Client: The target is a BHLH domain-containing protein from Bilateria.

Target sequence: MHDLNEALDDLRQAIPYAHGTSVRKLSKIATLLLARNHIVMQANAIEELRQTVKELQSKVEKLEKDDQHTLPC

Starting minibinder sequence: DLEAVRIGYGLARAIDIIIAALTEPDSDRQRRNLAFIDRRLQDLLRRAEARAEEPVYRHAARITRILLRIVRAVMRSMQ

Modelled complex:
């Protein structure tokens, strides 16, 4: 299948670990596993950043609530 | 961005199903798995392309389009 091989080559070009000098030696399964790992690592990194932003927003909201109390304490 | 995370995990699961389909001995089950993931990838593609001005979504759309080509090539080989 020319289409399958072409699509796999395009996938190898699209992911960081398969850009290198070894890209032509990857099997179909290895290519897919590297793509999956790349995507998971990106998603995990984005989620970690999202959680950090969420935590900071929560701290800011807490500080704004504390200011609204206006208690002498 | 939450949508980018959801698209990313969706693509990872799609790849797992593609790998499983490549090793599936039952052609009816293989065909059903591929058809399911074709529709899932089309949804992921639409969602990524909706925000493709952002680099992370553009990258996701590129990978999704490639995965669709892989799925469709495998389905054709089952003729």
């Amino acid at each position: 299948m020319h289409d399958l091989n072409e699509a796999l080559d395009d996938l190898r070009q699209a992911i960081p670990y398969a850009h290198g000098t070894s890209v032509r030696k990857l099997s179909k399964i290895a290519t897919l596993l590297l793509a999956r790992n790349h995507i998971v690592m990106q998603a995990n990194a984005i989620e970690e950043l999202r959680q950090t932003v969420k935590e900071l927003q929560s701290k800011v909201e807490k500080l704004e609530k504390d200011d609204q109390h206006t208690l002498p304490c | 961005d939450l949508e980018a995370v959801r698209i990313g995990y969706g693509l990872a699961r799609a790849i797992d199903i593609i790998i499983a389909a490549l090793t599936e001995p039952d052609s009816d089950r293989q065909r059903r798995n591929l058809a399911f993931i074709d529709r899932r990838l089309q949804d992921l593609l639409r969602r990524a392309e909706a925000r493709a001005e952002e680099p992370v979504y553009r990258h996701a759309a590129r990978i999704t389009r490639i995965l669709l080509r892989i799925v469709r090539a495998v389905m054709r080989s089952m003729q």

Consultant: Nothing here comes from an assay; all structures and effects on binding are computed predictions.

Client: Does Leu2→Arg/Ile19→Met strengthen the binder's hold on the target?

Consultant: Yes, it is predicted to strengthen binding. On the binder's first helix, Met19 keeps isoleucine's contacts with target Leu32 and Leu33 and also reaches Ile29, so a longer, flexible side chain may suit this hydrophobic patch. Binder Arg2, in a loop, still lies against target Arg50 despite their like charges. Neither mutation can be credited alone, and both enter the parent sequence.

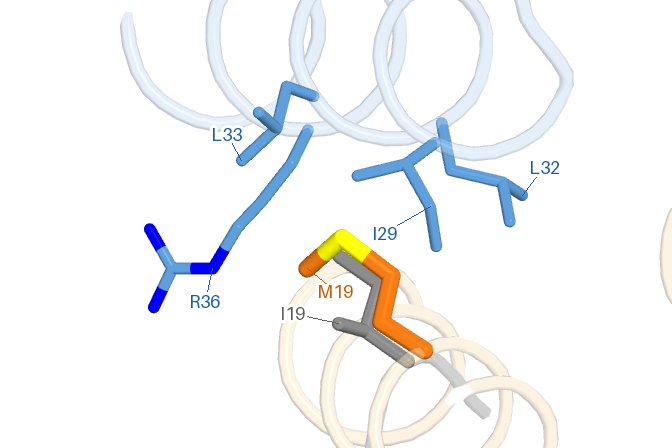
Binder Ile19→Met near target Ile29, Leu32, Leu33 and Arg36, with the old side chain gray, the new one orange and target residues blue. The close-ups each come from a single predicted structure, whose polar contacts are dashed; the text follows the consensus of the predictions, so the two can differ.

Client: Suppose I claim the Arg2→Trp/His59→Leu/Arg62→Ser variant binds better than the parent sequence. Do you agree?

Consultant: I disagree; it is predicted to bind worse. Binder Trp2 still rests on target Arg50. On the binder's third helix, however, Leu59 cannot make histidine's hydrogen bonds to target His38 and Gln42, and the short Ser62 loses arginine's contact with target Ala14. Those losses may explain the decline.

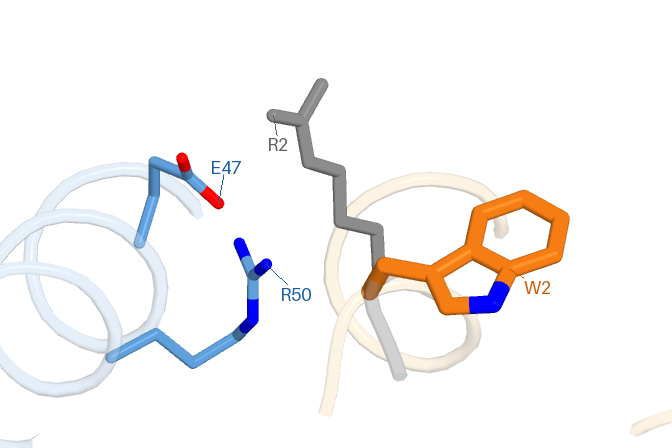
Binder Arg2→Trp near target Glu47 and Arg50.

Client: Is the binder weaker or stronger with Gly8→Phe/Ile15→Tyr/Ala73→Arg?

Consultant: Far weaker in the prediction, with no reliable bound arrangement. In the parent sequence, Gly8 grazes target Ile39, Ile15 nestles against target Leu32, Ala35 and Arg36, and Ala73 meets target Asp3 and Leu4. Every replacement is larger, so crowding is plausible, though no single mutation can be blamed.

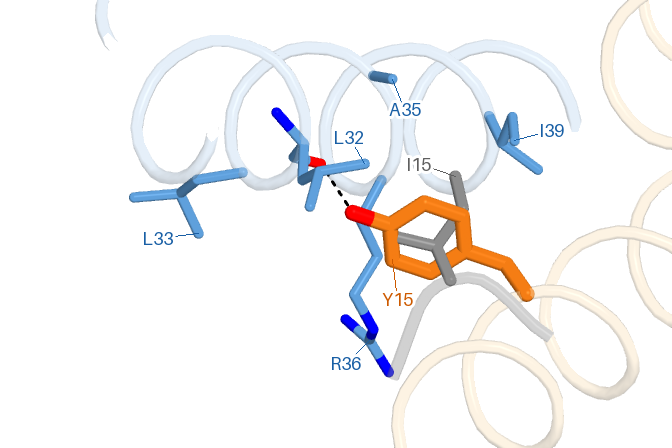
Binder Ile15→Tyr near target Leu32, Leu33, Ala35, Arg36 and Ile39.

Client: Gain, loss or no change from Ala4→Ser/Met19→Tyr/Arg62→Lys?

Consultant: A large predicted loss, leaving the binder's placement uncertain. In the parent sequence, Ala4 only brushes target Ile46, and Arg62 leans on target Ala14. A rigid tyrosine may fit poorly where binder Met19 meets target Ile29, Leu32 and Leu33, but this variant does not isolate it.

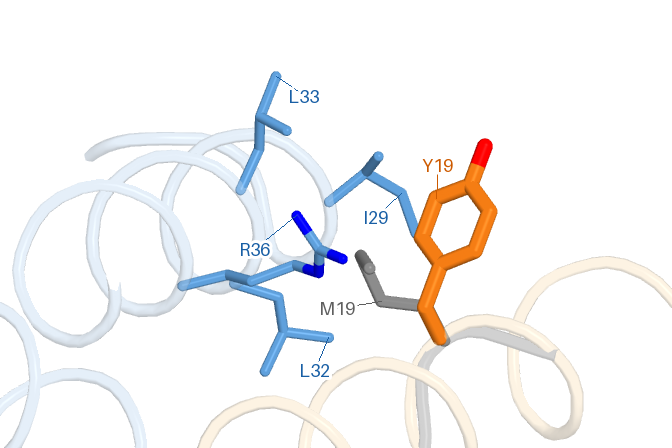
Binder Met19→Tyr near target Ile29, Leu32, Leu33 and Arg36.

Client: Does Tyr9→Asp tighten the binder's grip?

Consultant: Yes, modelled binding strengthens, and Asp9 joins the parent sequence. On the binder's first helix, Tyr9 lies against target Ala43 and hydrogen-bonds to Asn44, whereas aspartate makes no lasting contact. Elsewhere, binder Ala12 gains target Arg36, and binder Val56 replaces Val5 against target Ile46. Removing the ring may let the helices settle differently; the local contacts alone do not explain the gain.

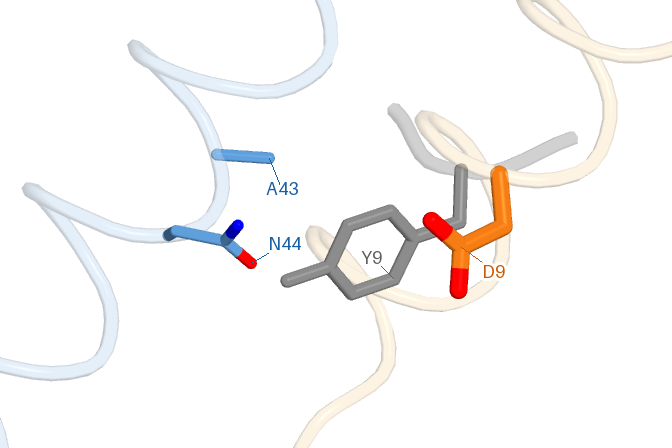
Binder Tyr9→Asp near target Ala43 and Asn44.

Client: My claim is that Met19→Thr improves on the parent sequence. Agree or disagree?

Consultant: Disagree; the two are predicted to be about equal, so Met19 stays. The shorter threonine keeps target Ile29 but gives up Leu32 and Leu33. Methionine's full reach across that patch therefore seems dispensable.

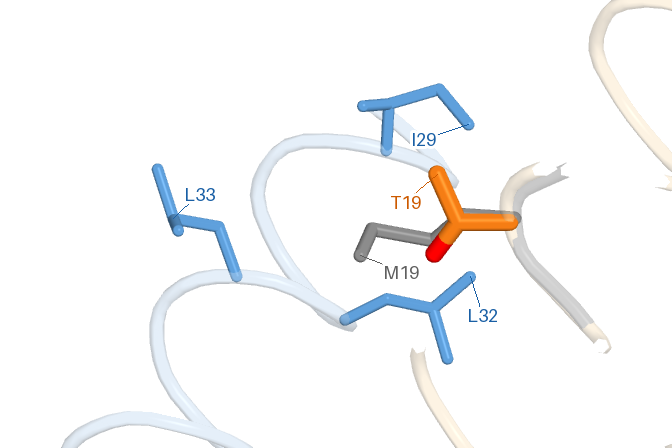
Binder Met19→Thr near target Ile29, Leu32 and Leu33.

Client: Weaker or stronger with Val5→Ile?

Consultant: Neither, by the prediction. Both branched side chains sit early in the binder's first helix against target Ala43 and Glu47. The extra carbon finds no new partner, and Val5 stays.

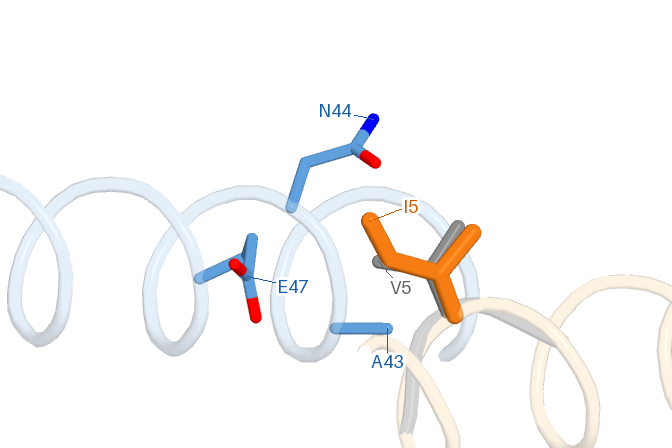
Binder Val5→Ile near target Ala43, Asn44 and Glu47.

Client: Is Arg69→Tyr a gain, a loss or no change?

Consultant: A large loss in predicted binding. Arg69, on the binder's third helix, touches target Ala7 and forms a salt bridge with Asp10. Tyrosine keeps target Ala7 and reaches Asp3, but has no positive charge for the bridge. Binder Ile70 also slips off target Leu8. The charge pairing appears to be worth more than the ring's new contact.

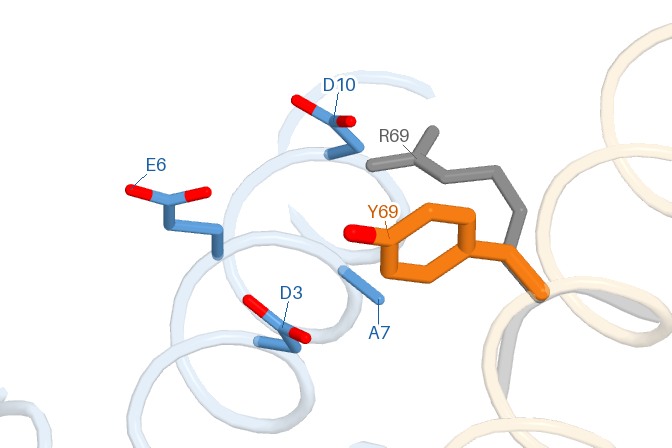
Binder Arg69→Tyr near target Asp3, Glu6, Ala7 and Asp10.

Client: Does Met19→Lys/Leu22→Ala strengthen binding?

Consultant: No, binding is predicted to become much weaker, and no trustworthy complex emerges. Binder Met19 and Leu22 both cover target Ile29, with the methionine extending over Leu32 and Leu33. Placing a charge on this oily surface while trimming the neighboring leucine probably leaves it poorly covered, though either mutation could dominate.

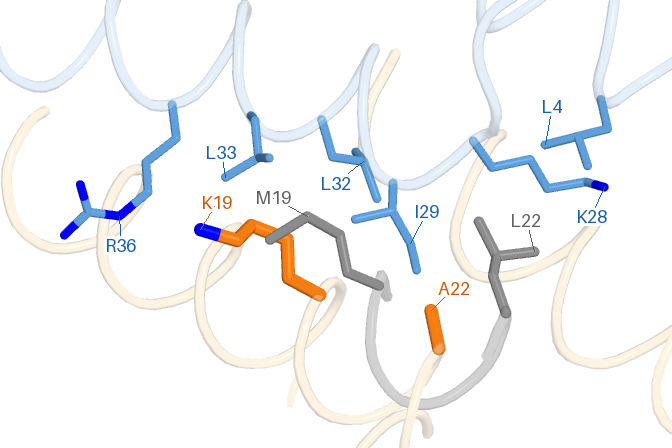
Binder Met19→Lys/Leu22→Ala near target Leu4, Lys28, Ile29, Leu32, Leu33 and Arg36.

Client: Say Leu11→Ile/Glu54→Ile/Arg62→Ala makes a better binder. Would you agree?

Consultant: No, computed binding is about equal, and the parent sequence stands. Binder Ile11 meets target Ile39 as leucine does, and binder loop position 54 has no stable partner either way. Binder Ala62 lets go of target Ala14, while Val56 and Ile63 pick up target Gln42 and Leu11, respectively. The lost contact may be minor or offset.

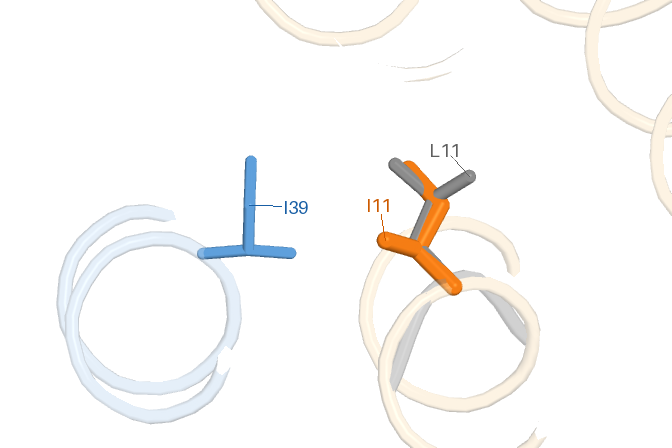
Binder Leu11→Ile near target Ile39.

Client: Does the binder come out weaker or stronger with Ala4→Gln/Leu11→Met/Arg62→His?

Consultant: Neither, as modelled, so none is kept. Binder Gln4 reaches target Ile46, Met11 holds target Ile39, and His62 only skims target Ala14. Meanwhile binder Val5 loses target Glu47, and Ile70 loses target Leu8. Effects could cancel, but binder position 11 seems to accept several hydrophobic shapes.

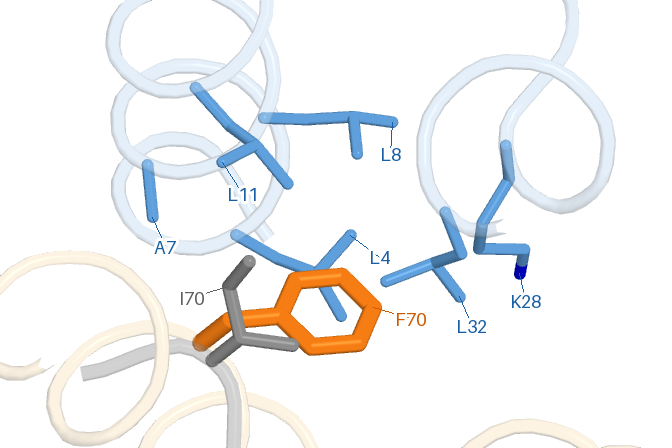
Binder Ile70→Phe near target Leu4, Ala7, Leu8, Leu11, Lys28 and Leu32.

Client: Gain, loss or no change from Tyr57→Trp/Ile70→Phe, on that same parent sequence?

Consultant: A large predicted loss. Binder position 57 stays off the target with either ring. Phe70 keeps isoleucine's contacts with target Leu4, Ala7 and Leu8 and adds Lys28. However, binder Ile18 loses target Leu32, and binder Leu22 and Thr23 lose target Ile29. The added bulk may push the binder's first helix aside, although Trp57 could contribute.

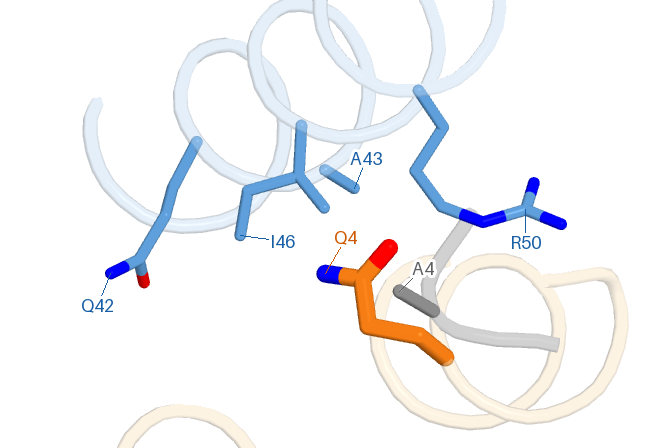
Binder Ala4→Gln near target Gln42, Ala43, Ile46 and Arg50.

Client: Does Gly8→Phe by itself strengthen the hold?

Consultant: No, predicted binding gets weaker. Glycine, on the binder's first helix, hardly reaches target Ile39 and Val40, while the ring presses on Ile39, Gln42 and Ile46. Binder Val5 shifts from target Glu47 to Ile46, and binder Ala12 and Val56 lose target Arg36 and Ile46, respectively. Filling this space seems to disturb the surrounding fit.

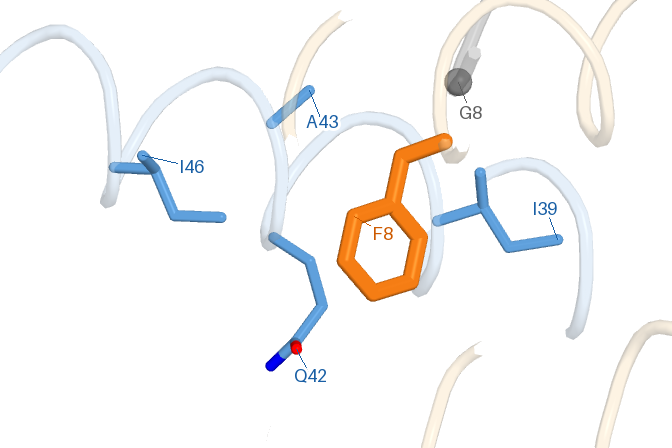
Binder Gly8→Phe near target Ile39, Gln42, Ala43 and Ile46.

Client: I propose that Arg62→Lys alone beats the parent sequence. Agree or disagree?

Consultant: Disagree; expected binding is about equal, and Arg62 stays. Lysine keeps the charge but only brushes target Ala14, while binder Ile63 gains target Leu11. This tolerance suggests that the earlier Ala4→Ser/Met19→Tyr/Arg62→Lys loss owes more to its other mutations, though the parent sequence differs.

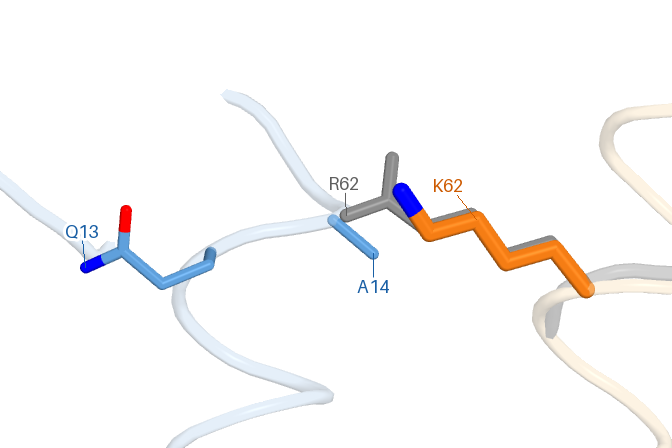
Binder Arg62→Lys near target Gln13 and Ala14.

Client: Weaker or stronger with Asp16→Glu/Tyr57→Phe?

Consultant: Weaker, according to the prediction. Glu16, on the binder's first helix, preserves the salt bridge to target Arg36, and binder position 57 still has no lasting target contact. Yet binder Val5, Ala12 and Val56 lose target Glu47, Arg36 and Ile46, respectively. The longer acid may shift the fit, or Phe57 may alter the binder internally.

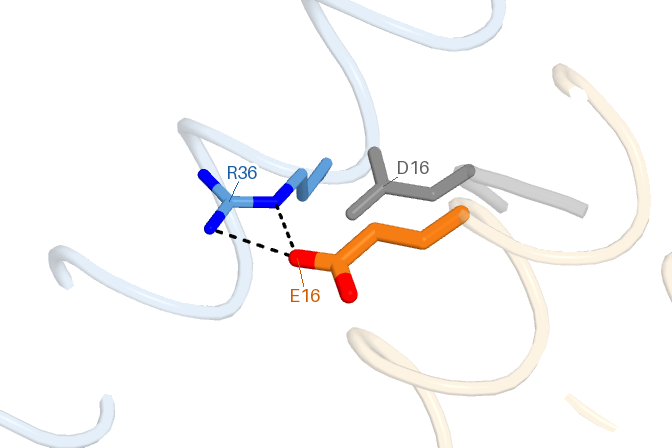
Binder Asp16→Glu near target Arg36.

Client: Does Gly8→Met/Ile70→Val bring a gain, a loss or no change?

Consultant: A large computed loss. Binder Met8 extends onto target Ile39, Gln42 and Ala43, and, as with phenylalanine there, binder Val5 and Ala12 lose target Glu47 and Arg36. The shorter Val70 keeps target Leu4 and Ala7 but misses Leu8. Too much bulk at one site and too little at the other may both matter.

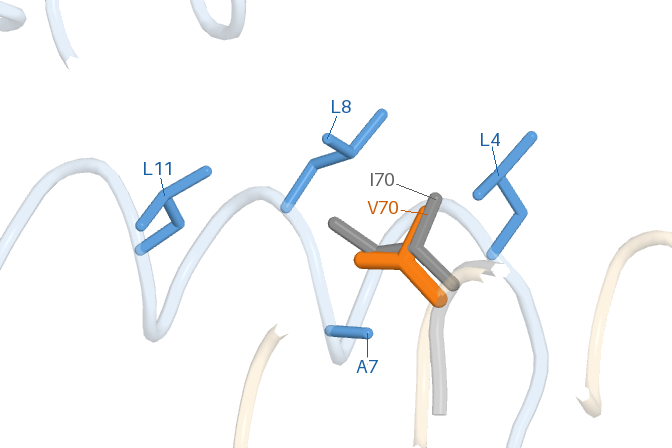
Binder Ile70→Val near target Leu4, Ala7, Leu8 and Leu11.

Client: Does Arg76→His make the binder hold on more firmly?

Consultant: No, binding is expected to weaken. Arg76, late in the binder's third helix, forms a salt bridge with target Asp3. Histidine is shorter, mostly uncharged and makes no stable contact, so the missing bridge is the likely cause.

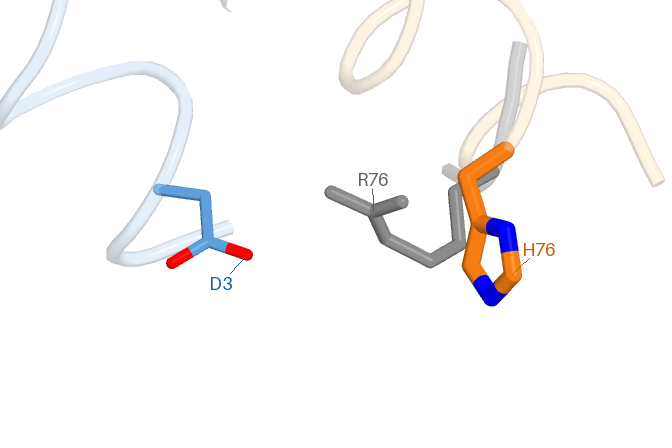
Binder Arg76→His near target Asp3.

Client: Take the claim that the Asp1→Gly/Glu54→Phe variant binds better. Do you agree?

Consultant: I disagree; it is predicted to be about equal, and neither mutation is kept. Both lie in binder loops. Asp1 grazes target Glu47, Gly1 grazes target Glu47 and Arg50, and binder position 54 stays unengaged. These sites seem to contribute little.

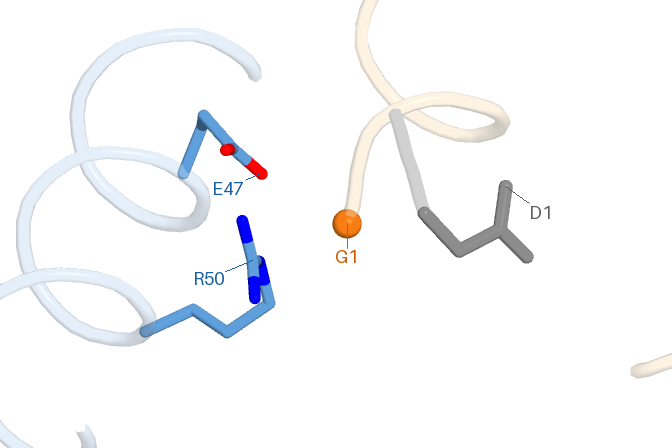
Binder Asp1→Gly near target Glu47 and Arg50, with the old binder laid onto the new pose.

Client: Is the binder weaker or stronger with Thr23→Val/Ile37→Gly/Ala60→Met?

Consultant: Stronger in the prediction, and all three are carried forward. Binder Val23 gives up threonine's contact with target Ile29. Positions 37 and 60, on the binder's second and third helices, have no persistent target contact before or after. Binder Val56 gains target Gln42, but the contacts do not really explain the improvement.

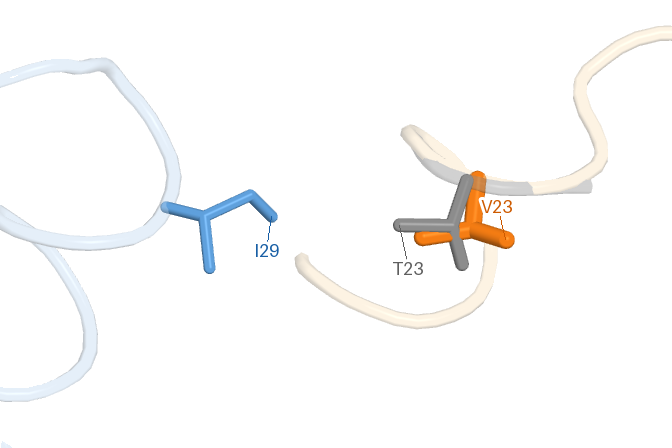
Binder Thr23→Val near target Ile29.

Client: Which design is best overall?

Consultant: The one carrying Leu2→Arg/Tyr9→Asp/Ile19→Met/Thr23→Val/Ile37→Gly/Ala60→Met. It is predicted to bind far better than the start, with a confidently modelled interface.

Its sequence is: DREAVRIGDGLARAIDIIMAALVEPDSDRQRRNLAFGDRRLQDLLRRAEARAEEPVYRHMARITRILLRIVRAVMRSMQ

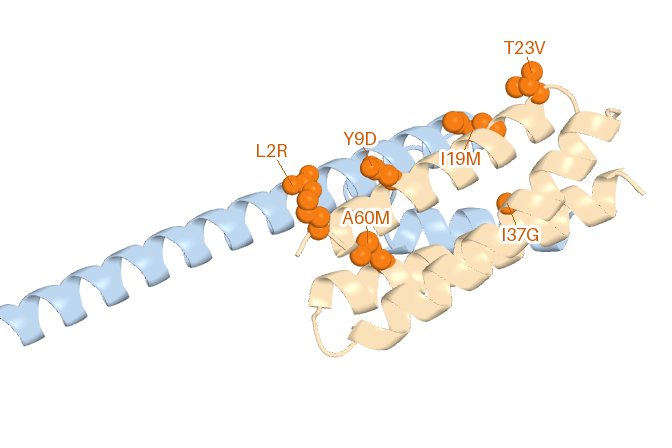
The whole final complex, with the target pale blue, the binder pale orange and side chains that differ from the start as orange spheres.

Client: What does this target want from a binder?

Consultant: The predictions favor hydrophobic side chains along two binder helices. On the first, Leu11, Ile15, Ile18, Met19 and Leu22 cover target Ile29, Leu32, Leu33, Ala35 and Ile39. On the third, Ile66, Ile70, Ala73 and Val74 cover target Leu4, Ala7, Leu8 and Leu11. They also favor matched polar partners: binder Arg69 with target Asp10 and binder Arg76 with target Asp3, each supported by a single mutation. The best design also pairs binder Asp16 with target Arg36 and binder His59 with target His38.

Within the binder, the predictions prefer glycine at 8, aspartate over tyrosine at 9 and probably isoleucine at 70, while positions 1, 5, 11, 54 and 62 look more tolerant. They argue against removing the arginine salt bridges or adding bulk at 8. From combined mutations only, they also caution against tyrosine or lysine at 19, larger residues at 15 and 73, and trimming Leu22. Extra contact at one site is no advantage in these predictions when the surrounding fit is lost.